Nanobody variants against an Ig-like domain-containing protein

The target was an Ig-like domain-containing protein from a chordate, and the binder was a 120-residue nanobody.

Target sequence: MIFCYIFTGDVRQFSEFYFANEPQDMTVERDVPTMFNCMAIGNPKPTIEWKKDGTFLNLFGEMRRSILNNGSLRFSNIIHNKNEKPDEGLYQCVASVDSLGTIVSRMARLQVACKYISYSSNYGLMLDE

Starting binder: QLQLVESGGGLVQAGGSMRLSCAASGTIELYYMGWHRQAPGKQRELVARIAGGRIDYDDSVKGRFTISRDNTKNTVYLQMNSLKVEDTAVYYCAAQEVNYQGGVVEKPYWGQGTQVTVSS

Computed backbone of the complex, before any changes:
């Protein structure tokens, strides 16, 4: 939360700039949709971008991944196979307000489960391959 | 917390058809939505589940049952065709979040169940 005060005869409003929701580590199966939550509060409304493994995501023209109006990063399906594992990694939400600067969220790890998880009586066990 | 209400069960003749509906109290897009059934004296078993474009069926119902969903109505359907007496059970709707924080699989949300009875 960032606050600015000026005392020189001018009255200025303080501005709040912070994350209301930050992304959390998650495990997900391949071929299903998922989402990292992110919500930044600021005036004017912050611009949201996402980093994966330290690099900004370029989502222009892409249909599988998108940044929602609230700032969250949505995957229509998770890609994970022997040849490619593009979705596993460390993600970070980046919020910017020109007058206030840039803040970054915690790092959140996306991990893909090695086998299908079921509702069975063994529900709740960590599954490895 | 997601609440699930099943409907559409009842009595049907063998060889007949029936459609079950499960209305959810909230957004279902990021859930495995599924149908389970429990016959008297038996354990509850998975019948079908859907998440995004991924659909899984139990072998005993493949080719006869179809699961579908309407995200705009937060509703999941189970179309049951060519019903057999052994399909008689209480059918439950279930919802499980697709992501697992810290690798922990959360318990699913369950509906109250709807009775399906197939008479010969």
């Amino acid at each position: 939360m960032i606050f600015c005060y000026i005392f020189t005869g001018d009255v200025r409003q303080f501005s709040e700039f912070y994350f209301a929701n930050e992304p959390q580590d998650m495990t997900v199966e391949r071929d299903v949709p998922t989402m990292f939550n992110c919500m930044a509060i600021g005036n004017p409304k912050p611009t949201i971008e996402w980093k994966k493994d330290g690099t900004f995501l370029n989502l222009f023209g892409e249909m599988r991944r998108s940044i929602l109006n609230n700032g969250s990063l949505r995957f229509s399906n998770i890609i994970h196979n022997k040849n490619e594992k593009p979705d596993e990694g460390l993600y970070q939400c980046v919020a910017s307000v020109d007058s206030l600067g840039t803040i970054v969220s915690r790092m959140a790890r996306l991990q893909v489960a090695c086998k299908y998880i079921s509702y069975s009586s063994n529900y709740g066990l960590m599954l490895d391959e | 917390q997601l609440q699930l209400v099943e409907s559409g069960g009842g009595l049907v003749q063998a060889g007949g058809s029936m459609r079950l509906s499960c209305a959810a109290s909230g957004t279902i897009e990021l859930y495995y939505m599924g149908w389970h059934r429990q016959a008297p004296g038996k354990q509850r078993e998975l019948v079908a589940r859907i998440a995004g474009g991924r659909i899984d069926y139990d072998d005993s119902v493949k080719g006869r049952f179809t699961i579908s969903r309407d995200n705009t109505k937060n509703t999941v359907y189970l179309q049951m065709n060519s019903l057999k007496v052994e399909d008689t059970a209480v059918y439950y709707c279930a919802a499980q979040e697709v992501n697992y924080q810290g690798g922990v699989v959360e318990k699913p949300y369950w509906g109250q169940g709807t009775q399906v009875t197939v008479s010969s």

Numbering runs sequentially along each chain, not by an antibody scheme. The site comprised target residues Q24 to M35, which form strands and loops, together with N37, R74 and several residues between Y116 and L125. All structures and binding effects here were computed, and none is an experimental result. Each mutant was built on and compared with the template, meaning the best design up to that point.

The first mutant carried E97P in CDR3, where the glutamate had no stable contact with the target. The swap tightened the binder's predicted grip, and this mutant became the template. The proline made no stable contact either, but binder R54 now packed against target E29, and binder V98 against target V32. Binder R49 lost its hydrogen bond to the target I117 backbone, while binder R54 and P108 lost their packing on target Y116 and Y123, respectively. Proline restricts the backbone, so it may have helped by shaping CDR3.

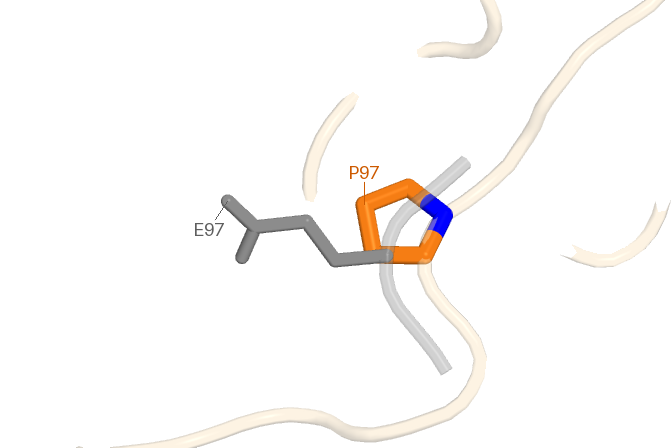
Close-up of E97P, with the old side chain gray and the new one orange; target residues, blue in these close-ups, are too distant to appear. In every panel, a dashed line is a polar contact in that particular model; some don't hold up in repeat predictions, and the text doesn't count them.

Q96T replaced a CDR3 glutamine that only grazed target Y119. It yielded a binder predicted to grip about as firmly as the template, which was kept. The threonine brushed target Y116 and Y123, binder P108 regained target Y123, and binder R54 stopped packing against target E29. A shorter polar side chain appeared to be an adequate substitute.

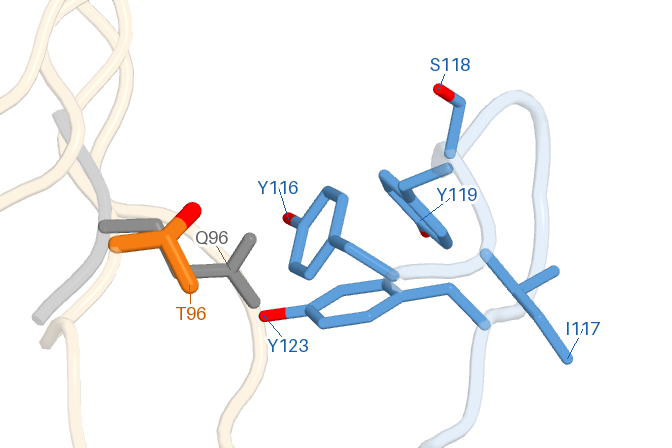
Q96T beside target Y116, I117, S118, Y119 and Y123.

R54S replaced a CDR2 arginine that lay against target E29, D31 and V32, forming a salt bridge with that glutamate and a hydrogen bond to the target R30 backbone. The change hurt predicted binding and was dropped. The serine only skimmed target D31 and V32, and the binder shifted position. Short and uncharged, serine probably could not replace arginine's hold on this acidic loop.

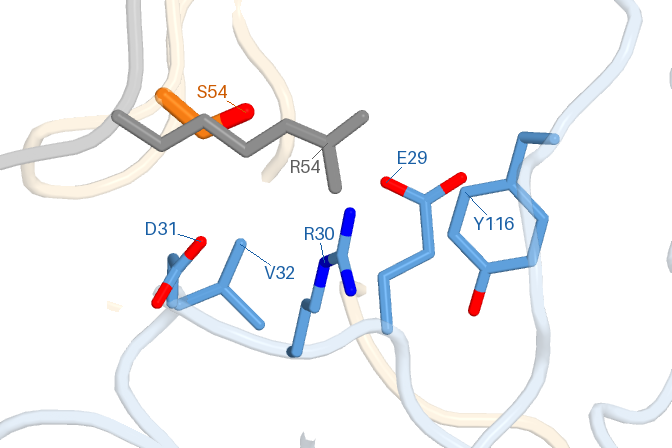
R54S with target E29, R30, D31, V32 and Y116.

G53A added a methyl group to the neighbouring CDR2 glycine, which lightly touched target D31. The modelled interaction kept roughly the strength of the template, and the swap was not adopted. The alanine had no lasting target contact, and binder R54 lost its packing against target E29, apparently at little cost.

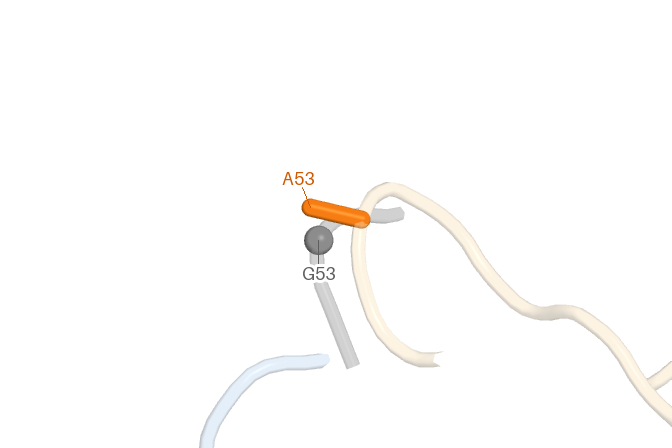
Close-up of G53A, with no target residue near enough to draw.

E29D/R49V changed two charged binder residues. In CDR1, E29 formed a salt bridge with target R74. In CDR2, R49 formed one with the target's own E29 and rested on target Y116. Under these swaps, predicted binding was far worse, and the template stayed. The mutant could not be placed reliably on the target. Losing the arginine's charge was a plausible cause, although this mutant could not separate the two swaps.

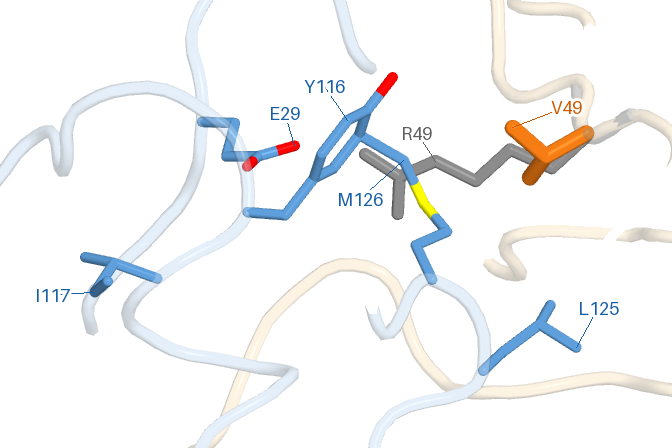
The R49V swap with target E29, Y116, I117, L125 and M126.

E29D/Y100E paired the same shortening of target R74's partner with a swap in CDR3. There, binder Y100 lay against target I117 and shared a backbone-to-backbone hydrogen bond with target T27. The predicted grip was tightened, and both swaps entered the template. Binder D29 kept the salt bridge, and E100 kept the backbone bond but not the tyrosine's packing. These contacts did not explain the gain, and neither swap could be credited alone. Because aspartate was tolerated here, R49V looked the likelier problem in the previous mutant.

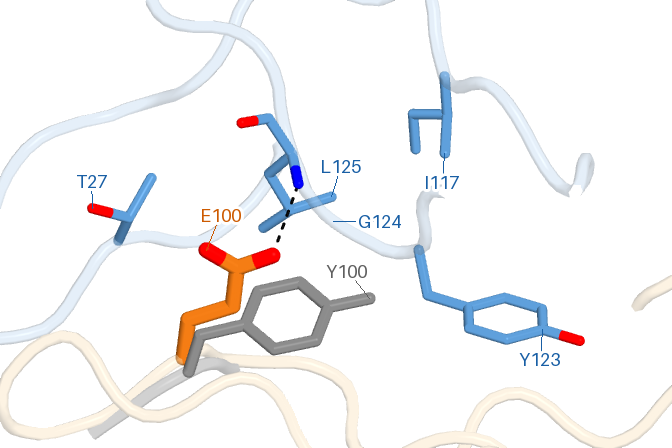
The Y100E swap with target T27, I117, Y123, G124 and L125.

G52T/V98M enlarged a CDR2 glycine that grazed target P33 and a CDR3 valine that sat against target V32. The resulting binder was predicted to grip far less firmly than the template and was set aside. No dependable arrangement of the complex emerged. Either larger side chain might have crowded this target loop, or the CDR2 backbone might have needed glycine's flexibility.

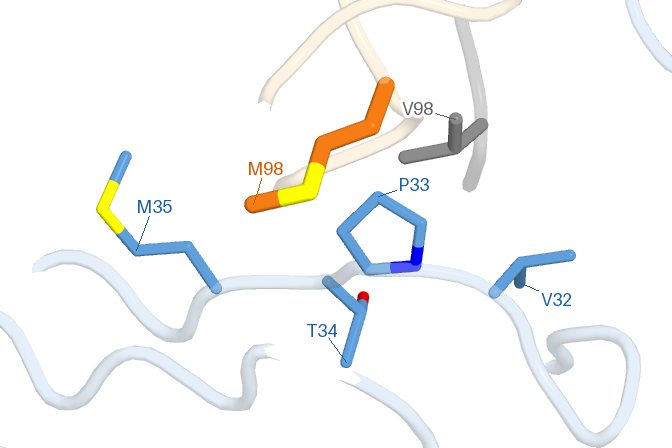
The V98M swap with target V32, P33, T34 and M35.

R49Y put an aromatic ring in place of the CDR2 arginine that paired with target E29. The change badly hurt predicted binding, so the arginine stayed. The mutant's position was too uncertain to assign contacts. Tyrosine offers bulk and a hydrogen-bonding group but no positive charge, which suggested that the salt bridge mattered.

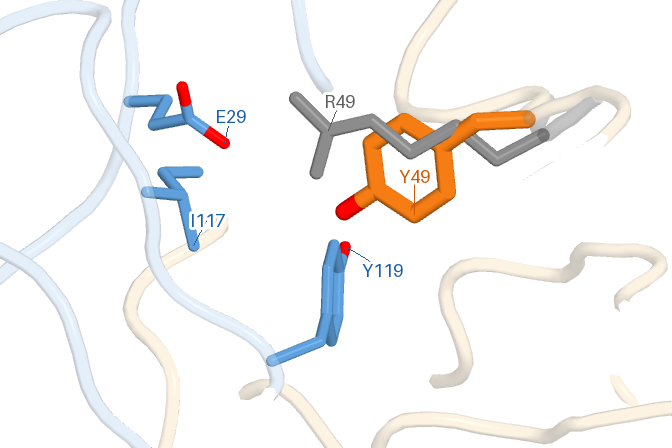
R49Y overlaid on the template's pose, with target E29, I117 and Y119.

Q96V replaced the CDR3 glutamine, which in this template packed against target Y119. The computed interaction lost much of its strength, and the template was retained. Valine still met target Y119, but the binder moved. Its Y32 and V98 gained contacts with target P33, while its D29 lost the salt bridge to target R74 and its L30 left target P33 and T34. The similarly shaped threonine had been tolerated on an earlier template, so polarity may have been what valine lacked.

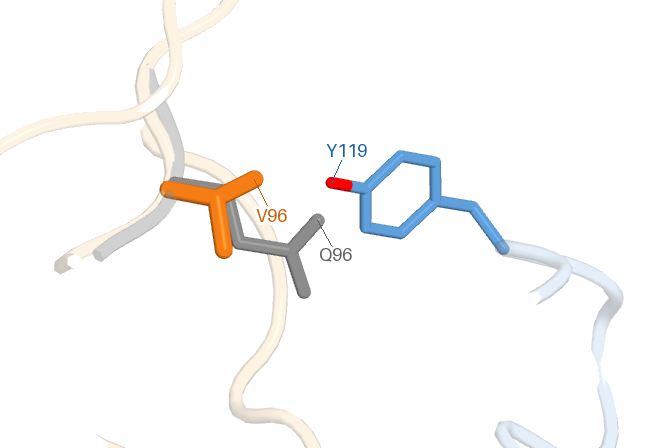
Q96V beside target Y119, with the template overlaid on the mutant's pose.

G52A/R54L altered two CDR2 residues: the glycine that brushed target P33, and the arginine that held the target loop from E29 to V32 by a salt bridge, a hydrogen bond and packing. With both swaps, predicted binding was far worse, and neither was kept. The modelled complex was unreliable. Leucine cannot make arginine's polar contacts, which fitted the R54S result, but replacing the glycine may also have contributed.

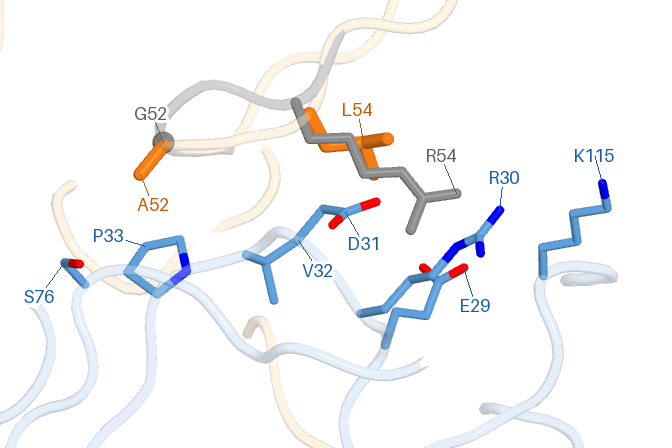
G52A/R54L overlaid on the template's pose, with target E29 to P33, S76 and K115.

Q96Y/N99S changed two CDR3 residues. The glutamine rested on target Y119, while the asparagine lay against target M26 and V28 and hydrogen-bonded to target T34. The predicted grip was greatly loosened, and the template stood. No trustworthy placement was found. Given the Q96V result, the bulky tyrosine was a reasonable suspect, but the serine's share was unknown.

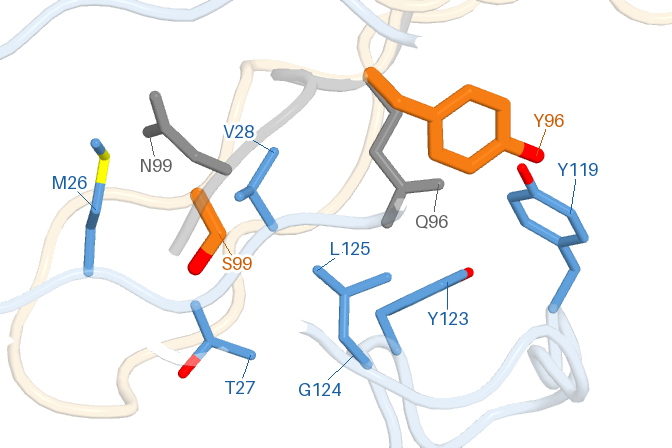
Q96Y/N99S overlaid on the template's pose, with target residues including M26, V28, Y119 and Y123.

R49A cut the CDR2 arginine that bridged to target E29 back to a methyl group. This gave a binder expected to grip far less firmly than the template, and it was discarded. Its position on the target was unresolved. With both a small and a large neutral residue faring poorly, the likely requirement was arginine's long, positively charged side chain.

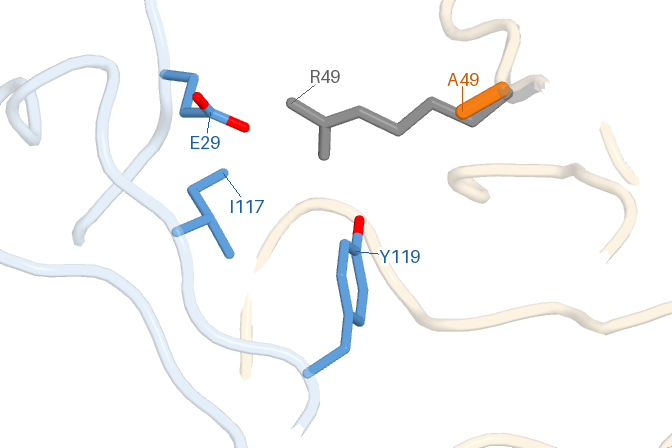
R49A overlaid on the template's pose, with target E29, I117 and Y119.

Q96M exchanged the CDR3 glutamine lying against target Y119 for a nonpolar residue of similar length. The change severely hurt predicted binding and was not carried forward. The complex was too uncertain to show new contacts. Together with the valine and threonine mutants, this suggested that position 96 needed a polar group as well as a suitable size.

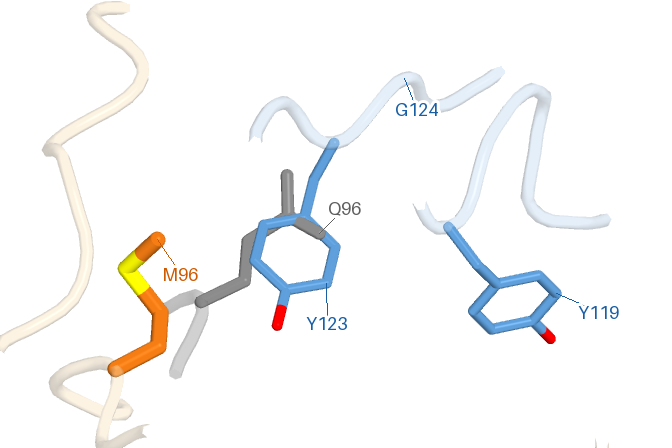
Q96M with target Y119, Y123 and G124.

E100W placed a large ring at the CDR3 position whose glutamate engaged target T27 backbone to backbone. The predicted interaction was about as strong as the template's, and glutamate was kept. Tryptophan preserved the backbone bond and added packing on target T27, without evident benefit. This position seemed to work mainly through its backbone, since tyrosine, glutamate and tryptophan all made the same bond.

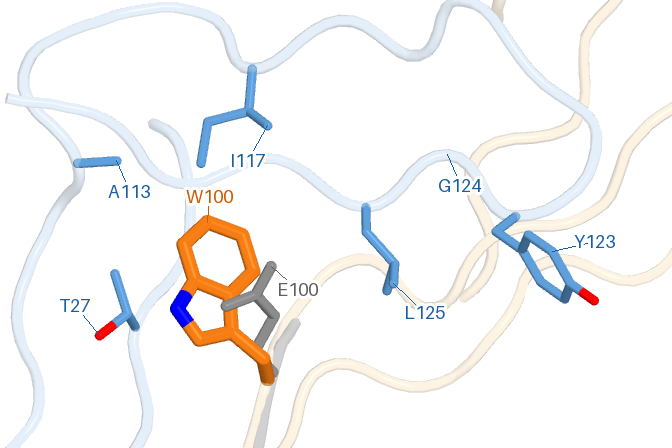
E100W with target T27, A113, I117, Y123, G124 and L125.

N99A trimmed the CDR3 asparagine that contacted target M26 and V28 and hydrogen-bonded to target T34. Under this swap, predicted binding was better, and the mutant became the template. Alanine gave up the hydrogen bond but still packed against both hydrophobic residues, and binder Q101 gained packing on target M26. A small nonpolar side chain probably suited this patch better than an amide, which is costly to strip of water.

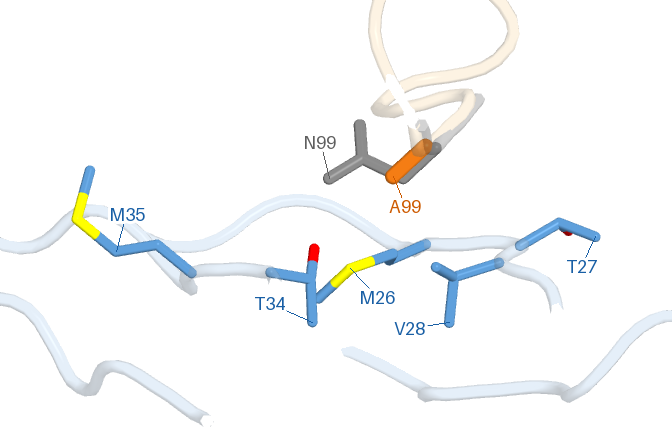
N99A with target M26, T27, V28, T34 and M35.

The best design overall carried E29D/E97P/N99A/Y100E. It was predicted to bind far better than the starting binder, and its interface was modelled with confidence.

Final binder: QLQLVESGGGLVQAGGSMRLSCAASGTIDLYYMGWHRQAPGKQRELVARIAGGRIDYDDSVKGRFTISRDNTKNTVYLQMNSLKVEDTAVYYCAAQPVAEQGGVVEKPYWGQGTQVTVSS

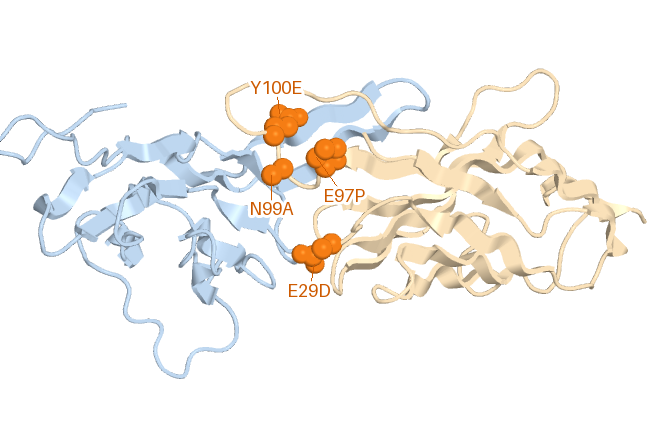
The final complex, with the target pale blue, the binder pale orange and the side chains that differ from the start as orange spheres.

The predictions favored a binder that met target E29 with arginines at positions 49 and 54, backed by a hydrogen bond from binder Y32. An acidic residue at binder position 29 paired with target R74. Binder Y32, A51 and V98 packed around target V32, and binder L30 covered target P33 to M35, although those contacts were not tested individually. In CDR3, the predictions favored a polar residue of modest size at 96, proline at 97, and alanine at 99 against target M26 and V28. Binder residues 100 and 102 made backbone bonds with target T27 and D25, and position 100 accepted very different side chains.

The predictions argued against neutral replacements for either arginine and against nonpolar residues at binder position 96. Enlarging binder G52 or V98 also looked risky, but those swaps were only tried in pairs.